# Mutating a minibinder against an ArsR family regulator

The target is a bacterial ArsR family transcriptional regulator.

Target sequence: MRQLVRTTKAIADESRIRILGALRSRELCVCQLIELLGLAPSTVSKHLSILKNARLVNSRKQGRWMYYRLAGEDAPEAIKTALAWVLSSLADKHRTVEDEQRLIEILKIDPEILCSRQAQTDRCEARV

Starting binder sequence: PPRLIDLSEEELMERIDDESYDEIMEQLARELAEEGVAPEGPPGAPYSMDDYLDAIEEYKRRNQ

A model of the two together, with the target as the first chain:
């Protein structure tokens, strides 16, 4: 009962739908998603946490970086159905095509370099 | 009254949504700091919920 509500609320956000679409064909690290969305790092981190809490995505650490992927075959059937619906609804949309094109370029950048650039930009004004 | 760091992972995750996320993350940071535990994560990036969950597990390991 509450899981259904959590899942539907997680889907009801444009940025989170874009994240799900971007993850269709591959894992992405948080830095690649920040680059794609152009949102504040904390906002992207929030979206990813909400998606994971709703069981729509899974994460893994590799070194010091977090990678995300869509929930897999071991996910509840309701989750797999919701993902299938979202992804089929996104097919051939202008935004989906644009995001995929940008991802092709983003994926050419070494993740270590990309994440370092974002950390430097983010901290130029902030001090702890 | 139980602190957020003393909840089970399921109980904690039940409280998180678009409206509560920032407050919960701030409270987790405060509660962990009281116990001398800090999350770990990439430099310059905000800590993820998983980073806080790892820190909570460390806190629980120390205090059992």
């Amino acid at each position: 009962m509450r899981q259904l509500v959590r899942t539907t609320k997680a889907i009801a956000d444009e940025s989170r739908i874009r994240i799900l679409g971007a993850l269709r064909s591959r894992e992405l690290c948080v830095c690649q998603l920040i680059e794609l969305l152009g949102l504040a790092p904390s906002t992207v981190s929030k979206h990813l946490s909400i998606l994971k809490n709703a069981r729509l995505v899974n994460s893994r650490k590799q070194g010091r970086w977090m990678y995300y992927r869509l929930a897999g075959e071991d996910a509840p059937e309701a989750i797999k159905t919701a993902l299938a619906w979202v992804l089929s609804s996104l097919a051939d949309k202008h935004r989906t095509v644009e995001d995929e094109q940008r991802l092709i370029e983003i994926l050419k950048i070494d993740p270590e370099i990309l994440c370092s650039r974002q950390a430097q930009t983010d901290r130029c004004e902030a001090r702890v | 009254p139980p602190r957020l760091i003393d909840l089970s992972e399921e109980e904690l995750m039940e409280r998180i949504d678009d409206e509560s996320y920032d407050e919960i993350m701030e409270q987790l940071a405060r509660e962990l700091a009281e116990e001398g535990v800090a999350p770990e994560g990439p430099p310059g990036a905000p800590y993820s919920m998983d980073d806080y969950l790892d820190a909570i597990e460390e806190y629980k390991r120390r205090n059992q």

All structures and binding effects described here are computed predictions, not measurements.

## Binder helix 2 and the neighboring loops

Would D17Q/Y21N/E40K tighten or loosen the grip on the target?

Result: Loosen it, by prediction. Binder Y21 rests against target K46 and S49, while binder D17 and E40 only graze the surface. The candidate cannot be placed reliably, and the starting design remains the incumbent.

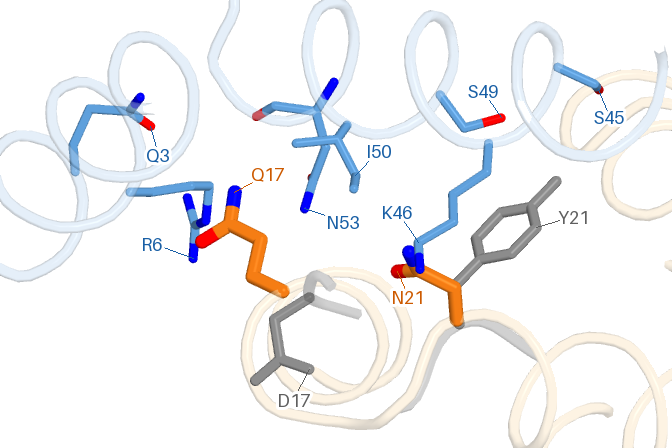
Y21N and D17Q overlaid on the earlier pose near target K46, S49 and I50, with old side chains gray, new ones orange and target residues blue. In every panel, a dashed line is a polar contact in that particular model; some don't hold up in repeat predictions, and the text doesn't count them.

Does S48T make this binder stickier to the target?

Result: Yes, it is predicted to be stickier, and becomes the incumbent. The serine merely brushes target S45, M66 and Y68, whereas threonine packs against target V30, plausibly through its extra methyl group. The pose shifts too: binder D18 gains a salt bridge to target K46, binder Y21 reaches target S45, and binder P46 meets target V30.

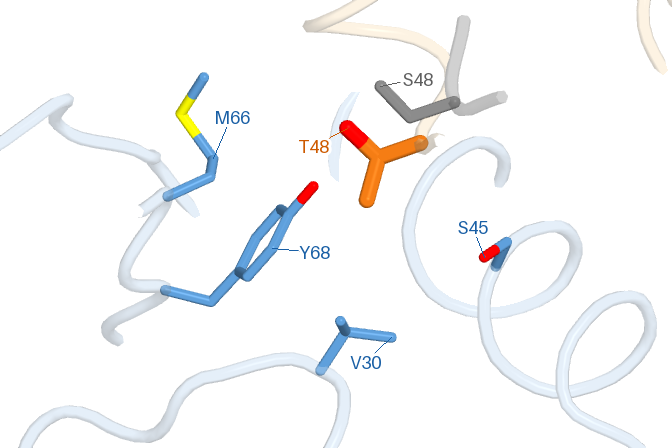
S48T beside target V30, S45, M66 and Y68.

Is Y21G/G44P a gain, a loss or neutral for binding?

Result: A predicted loss. Glycine removes the ring lying along target S45, K46 and S49, and proline stiffens a loop that skims target C115. Either could explain why no dependable pose emerges.

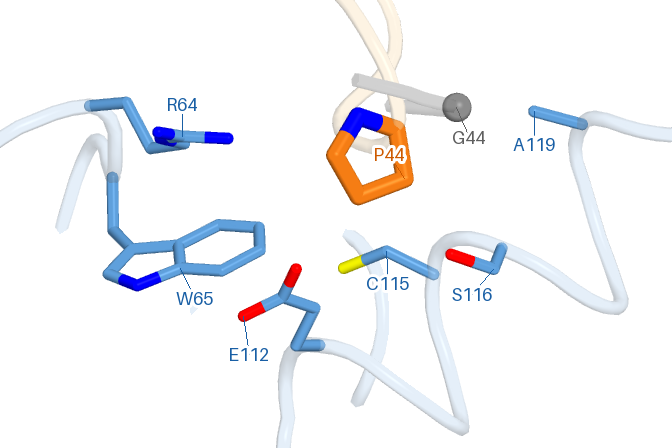
G44P near target W65, C115 and A119.

Would Y21Q alone tighten or loosen the grip?

Result: Loosen it sharply, in the model. With glutamine replacing the ring against target S45, K46 and S49, the binder has no convincing placement. This incumbent appears to depend on the tyrosine's broad packing surface.

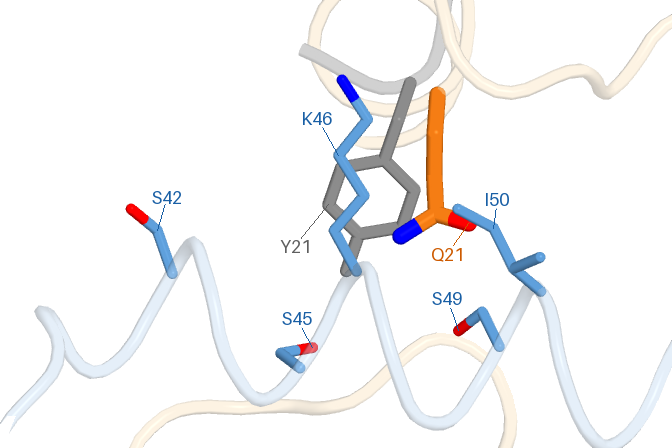
Y21Q facing target S45, K46 and S49.

Does P42A/Y47F make the binder stickier?

Result: Yes, stickier as computed, and both mutations carry forward. Binder A42 keeps the contact with target W65 and forms a backbone-to-backbone hydrogen bond with target R64, perhaps using the amide hydrogen that proline lacks. Binder position 47 trades packing on target R127 for a backbone hydrogen bond to target S45. Neither mutation can be credited alone.

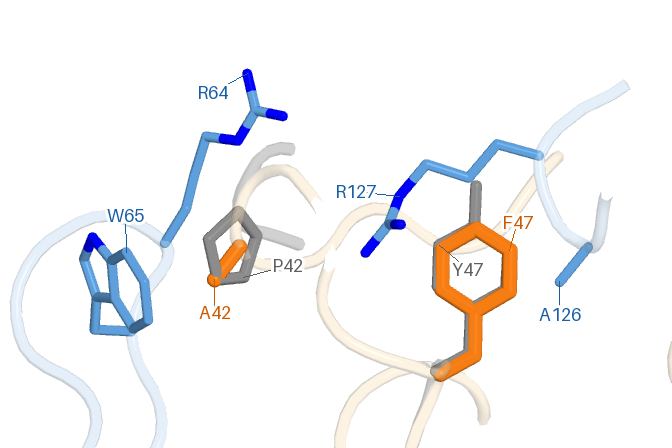
P42A and Y47F with target R64, W65 and R127.

## The binder loops and the start of helix 3

Does D18E/T48S/D51W count as a gain, a loss or neutral?

Result: A computed loss. Binder E18 keeps the salt bridge to target R16 but not to K46, and binder S48 exchanges packing on target V30 for a hydrogen bond to target Y68. Binder W51 spreads over target K61, R64 and M66, yet contacts with target S45 disappear elsewhere. The additions apparently fail to repay the losses.

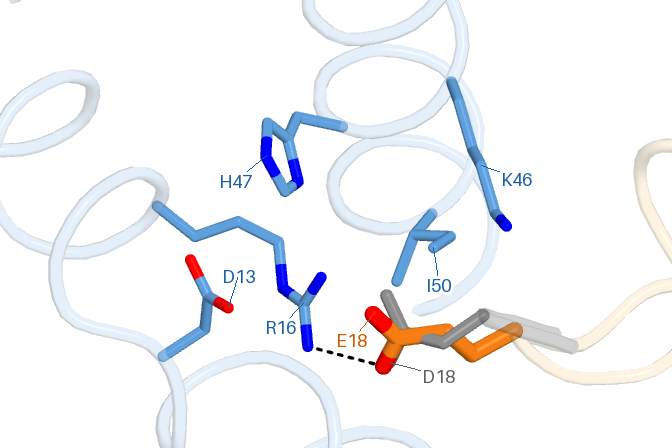
D18E among target D13, R16, K46 and I50.

Would Y21S/A45W/F47W tighten or loosen the hold?

Result: Loosen it greatly, by prediction, leaving no trustworthy pose. Serine removes the tyrosine's packing, while bulky tryptophans enter a loop where binder A45 sits against target C115 and binder F47 bonds to target S45. Lost packing and crowding are both plausible causes.

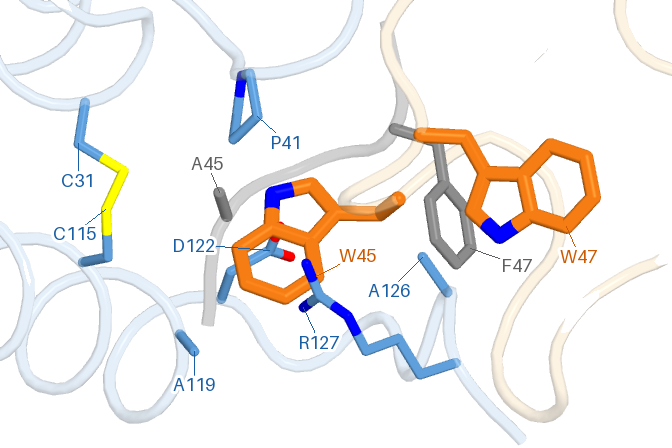
A45W and F47W overlaid on the earlier pose near target C31, P41, C115 and R127.

Is the binder stickier with Y21N/A45W?

Result: No, it is predicted to be far less sticky. Keeping binder F47 does not restore a reliable complex. The candidate still gives up the ring beside target K46 and enlarges the side chain facing target C115.

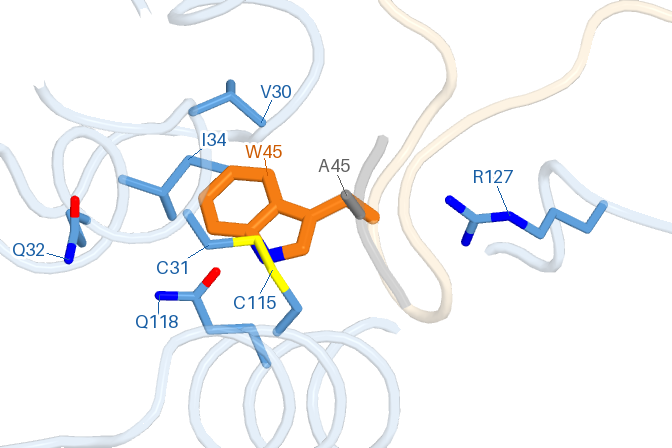
A45W overlaid on the earlier pose near target C31, I34 and C115.

Which label fits A42P/T48P: gain, loss or neutral?

Result: Loss, and a large one in the model. Binder P42 still touches target W65 but lacks the backbone bond to target R64, and binder P48 lets go of target V30. The salt bridge to target K46 and the backbone bond to target S45 also vanish, suggesting a disturbance beyond the mutated sites.

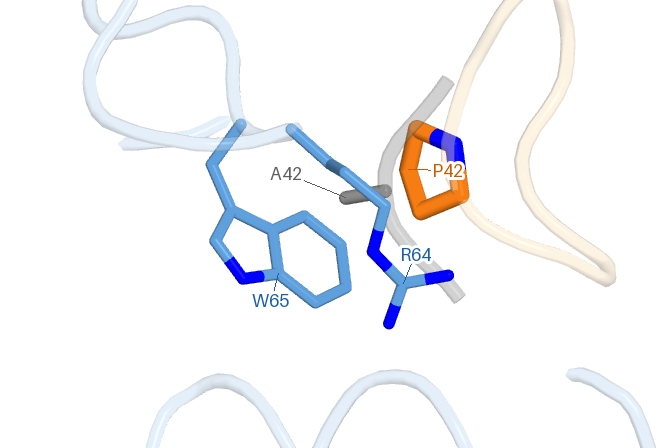
A42P beside target R64 and W65.

Would D17R/D50S tighten or loosen the grip?

Result: Loosen it severely, as computed, with no credible pose. Binder D17 is peripheral, but binder D50 forms a salt bridge with target K52 and hydrogen bonds with target S59 and Y68. Short, neutral serine probably cannot sustain that network, though the new arginine might also be repelled by target K46.

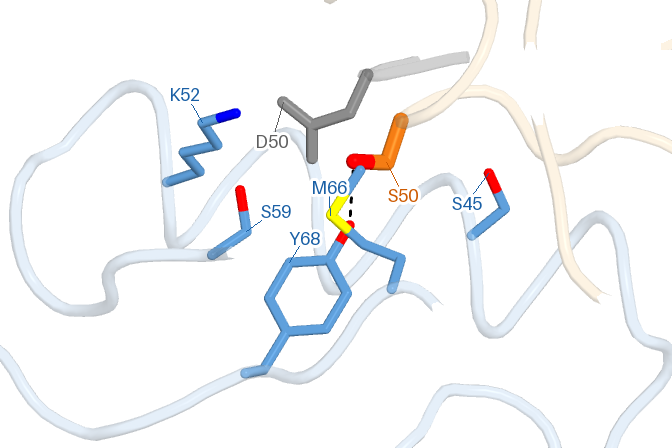
D50S among target K52, S59, M66 and Y68.

Does I16Y/Y21S/P43Y make the binder stickier?

Result: No, much less sticky by prediction. Large rings replace binder I16, which grazes target N53, and binder P43, which leans on target R64, while the ring at binder position 21 goes. The pose is too uncertain to apportion blame.

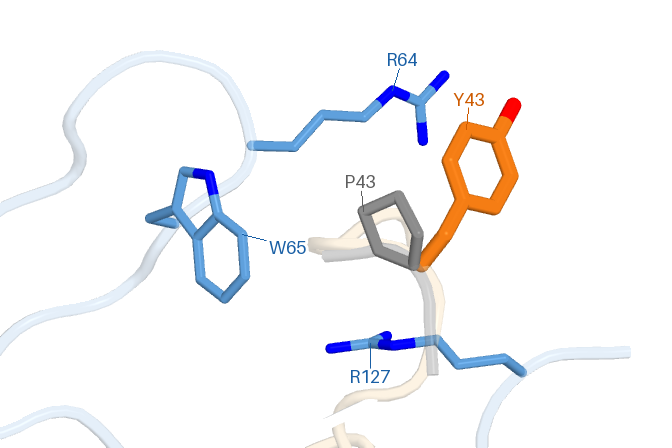
P43Y near target R64, W65 and R127.

Is P43G a gain, a loss or neutral?

Result: A modelled loss. Glycine surrenders the proline's packing against target R64. Binder A42 takes up that contact, but distant interactions with target S45, K46 and Y68 drop away. The proline's rigidity may help seat the wider interface.

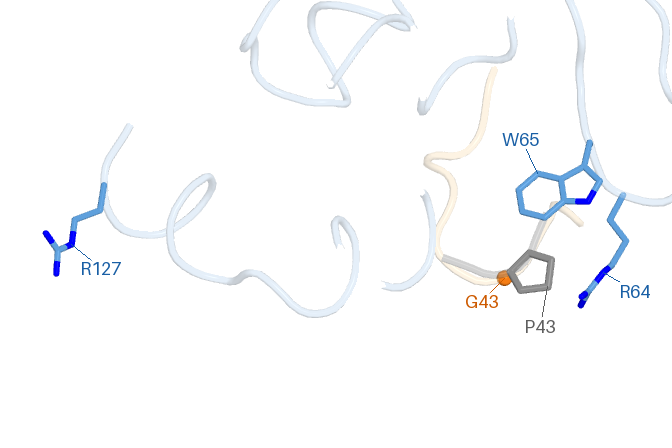
P43G beside target R64, W65 and R127.

Would I16L/A45M/M49K tighten or loosen the hold?

Result: Loosen it substantially, in the prediction, and no clear pose remains. Binder I16 and M49 make only glancing contact, while binder A45 nestles against target C115. Methionine may crowd that site, and lysine brings positive charge toward a target helix already bearing K46 and K52.

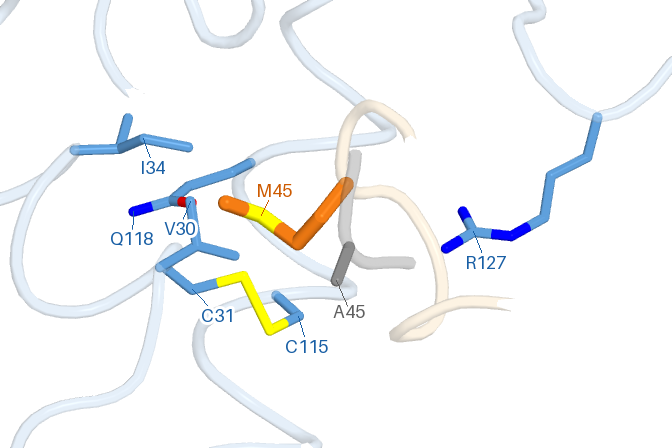
A45M overlaid on the earlier pose near target C31, I34 and C115.

## The surfaces around target K46 and M66

Does D18W/A42P/D51Y make the binder stickier?

Result: Yes, it is predicted to be stickier, and takes over as incumbent. Binder W18 abandons salt bridges with target R16 and K46 to lie across target T43, K46 and H47, also removing a negative charge near target D13. Binder D22 now pairs with target K46. Binder Y51 packs against target M66 and hydrogen-bonds to its backbone, while binder P42 rests on target R64 and W65. The added aromatic surface is a likely contributor, but no mutation is isolated.

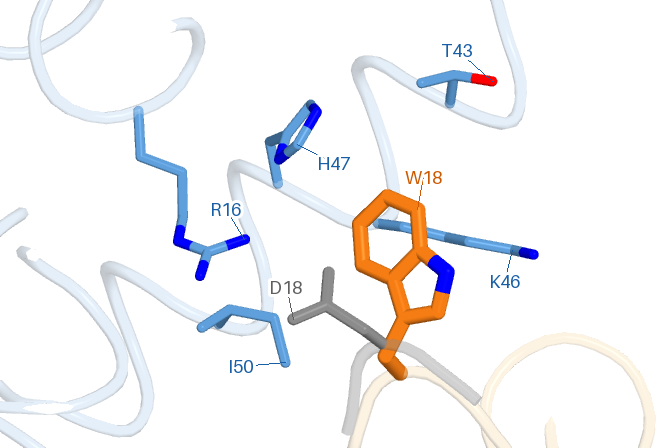
D18W among target R16, T43, K46 and H47.

Should P1S/Y21Q/E26R be labelled a gain, a loss or neutral?

Result: A predicted gain, and all three mutations are kept. Binder Q21 hydrogen-bonds to target S45 and S49 while still lying against target K46. Binder positions 1 and 26 have no lasting target contact before or after, so contacts cannot explain any part they play. Y21Q alone is strongly unfavorable in the earlier design; perhaps binder W18 and Y51 now steady the pose enough for an amide to engage the serines.

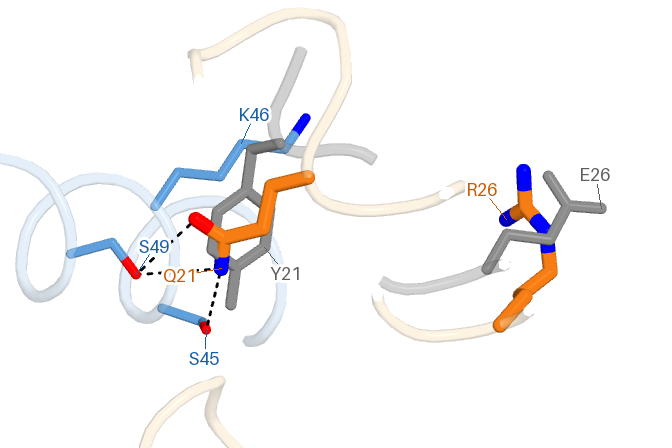
Y21Q and E26R, shown with target S45, K46 and S49.

## Binder helices 1 and 3 and the proline-rich loop

Would M13L/E40Y/A45R tighten or loosen the grip?

Result: Loosen it drastically, as modelled, with no reliable placement. Binder M13 lies against target N53, binder E40 skims target R64, and binder A45 touches target C115. Arginine may be too large for the alanine's site, though the other mutations could also matter.

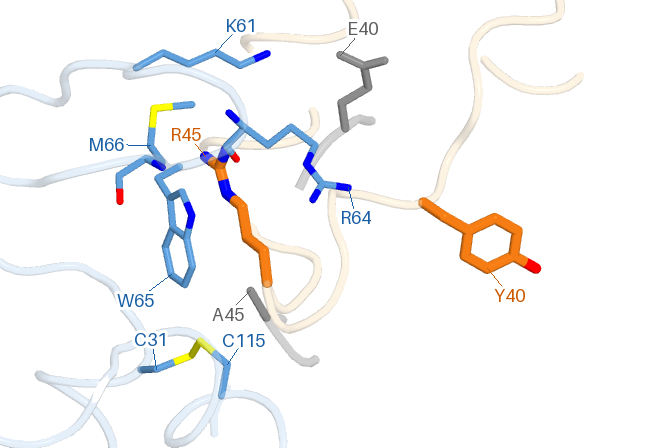
A45R and E40Y overlaid on the earlier pose near target C31, R64 and C115.

Is the binder stickier with E9L/E14L/Y51F?

Result: No, far less sticky in the computation, and its pose is unresolved. The leucines remove negative charges, including binder E14's salt bridge to target R6. Phenylalanine lacks the hydroxyl that links binder Y51 to the backbone of target M66. These polar groups may matter, but their effects cannot be separated.

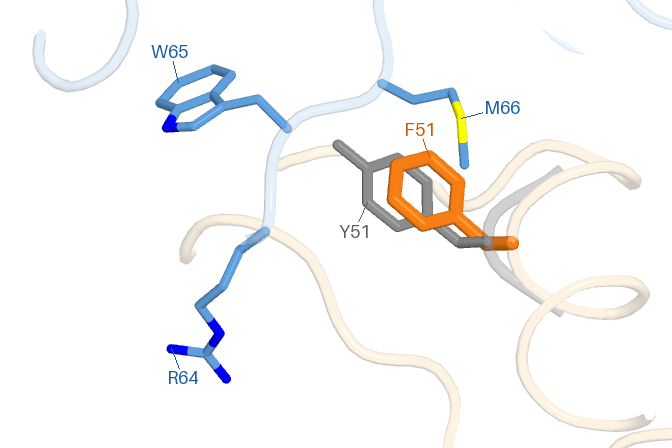
Y51F beside target R64, W65 and M66.

Is E40Y/A45V/D50V a gain, a loss or neutral?

Result: A large predicted loss, without a dependable pose. Valine cannot reproduce binder D50's polar bonds to target K52, S59 and Y68. That is a plausible cause, although the side chains facing target R64 and C115 also grow.

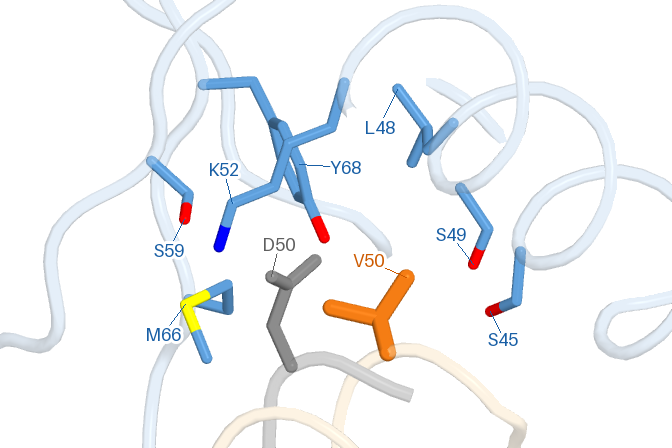
D50V among target K52, S59, M66 and Y68.

## The whole interface

The best design is predicted to bind far better than the start. It carries P1S/D18W/Y21Q/E26R/Y47F/S48T/D51Y, with position 42 back at its original proline.

Final binder sequence: SPRLIDLSEEELMERIDWESQDEIMRQLARELAEEGVAPEGPPGAPFTMDYYLDAIEEYKRRNQ

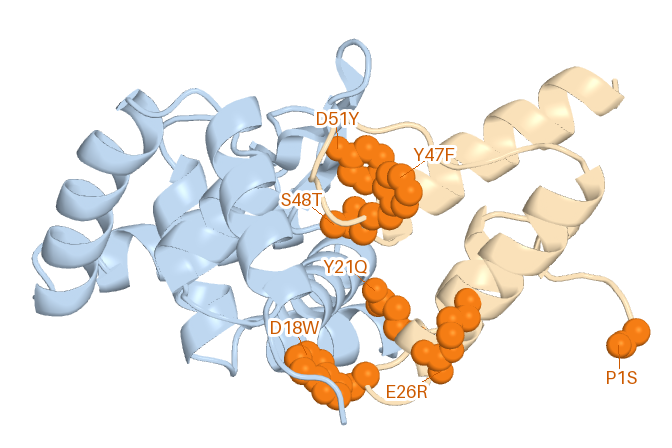
The final complex, with the target pale blue, the binder pale orange and side chains that differ from the start as orange spheres.

What does this target want from a binder?

Along the target helix bearing K46, the predictions favor aromatic packing supported by polar contacts. Binder W18 covers target T43, K46, H47 and I50, and acidic binder D22 pairs with the lysine. Binder position 21 depends on context: tyrosine is preferred early, while glutamine suits the later design.

Around target M66, the favored designs keep aspartate at binder position 50 and add tyrosine at 51, combining packing with hydrogen bonds. Threonine at binder position 48, against target V30, is the only improvement traced to a single mutation. Acidic binder E14 and D54 complement target R6 and K61.

In the binder's proline-rich loop, the predictions favor a rigid P43 and a small A45. They argue against enlarging binder A45, replacing binder D50, or making binder E14 and Y51 nonpolar, although each of those warnings comes from candidates with several mutations.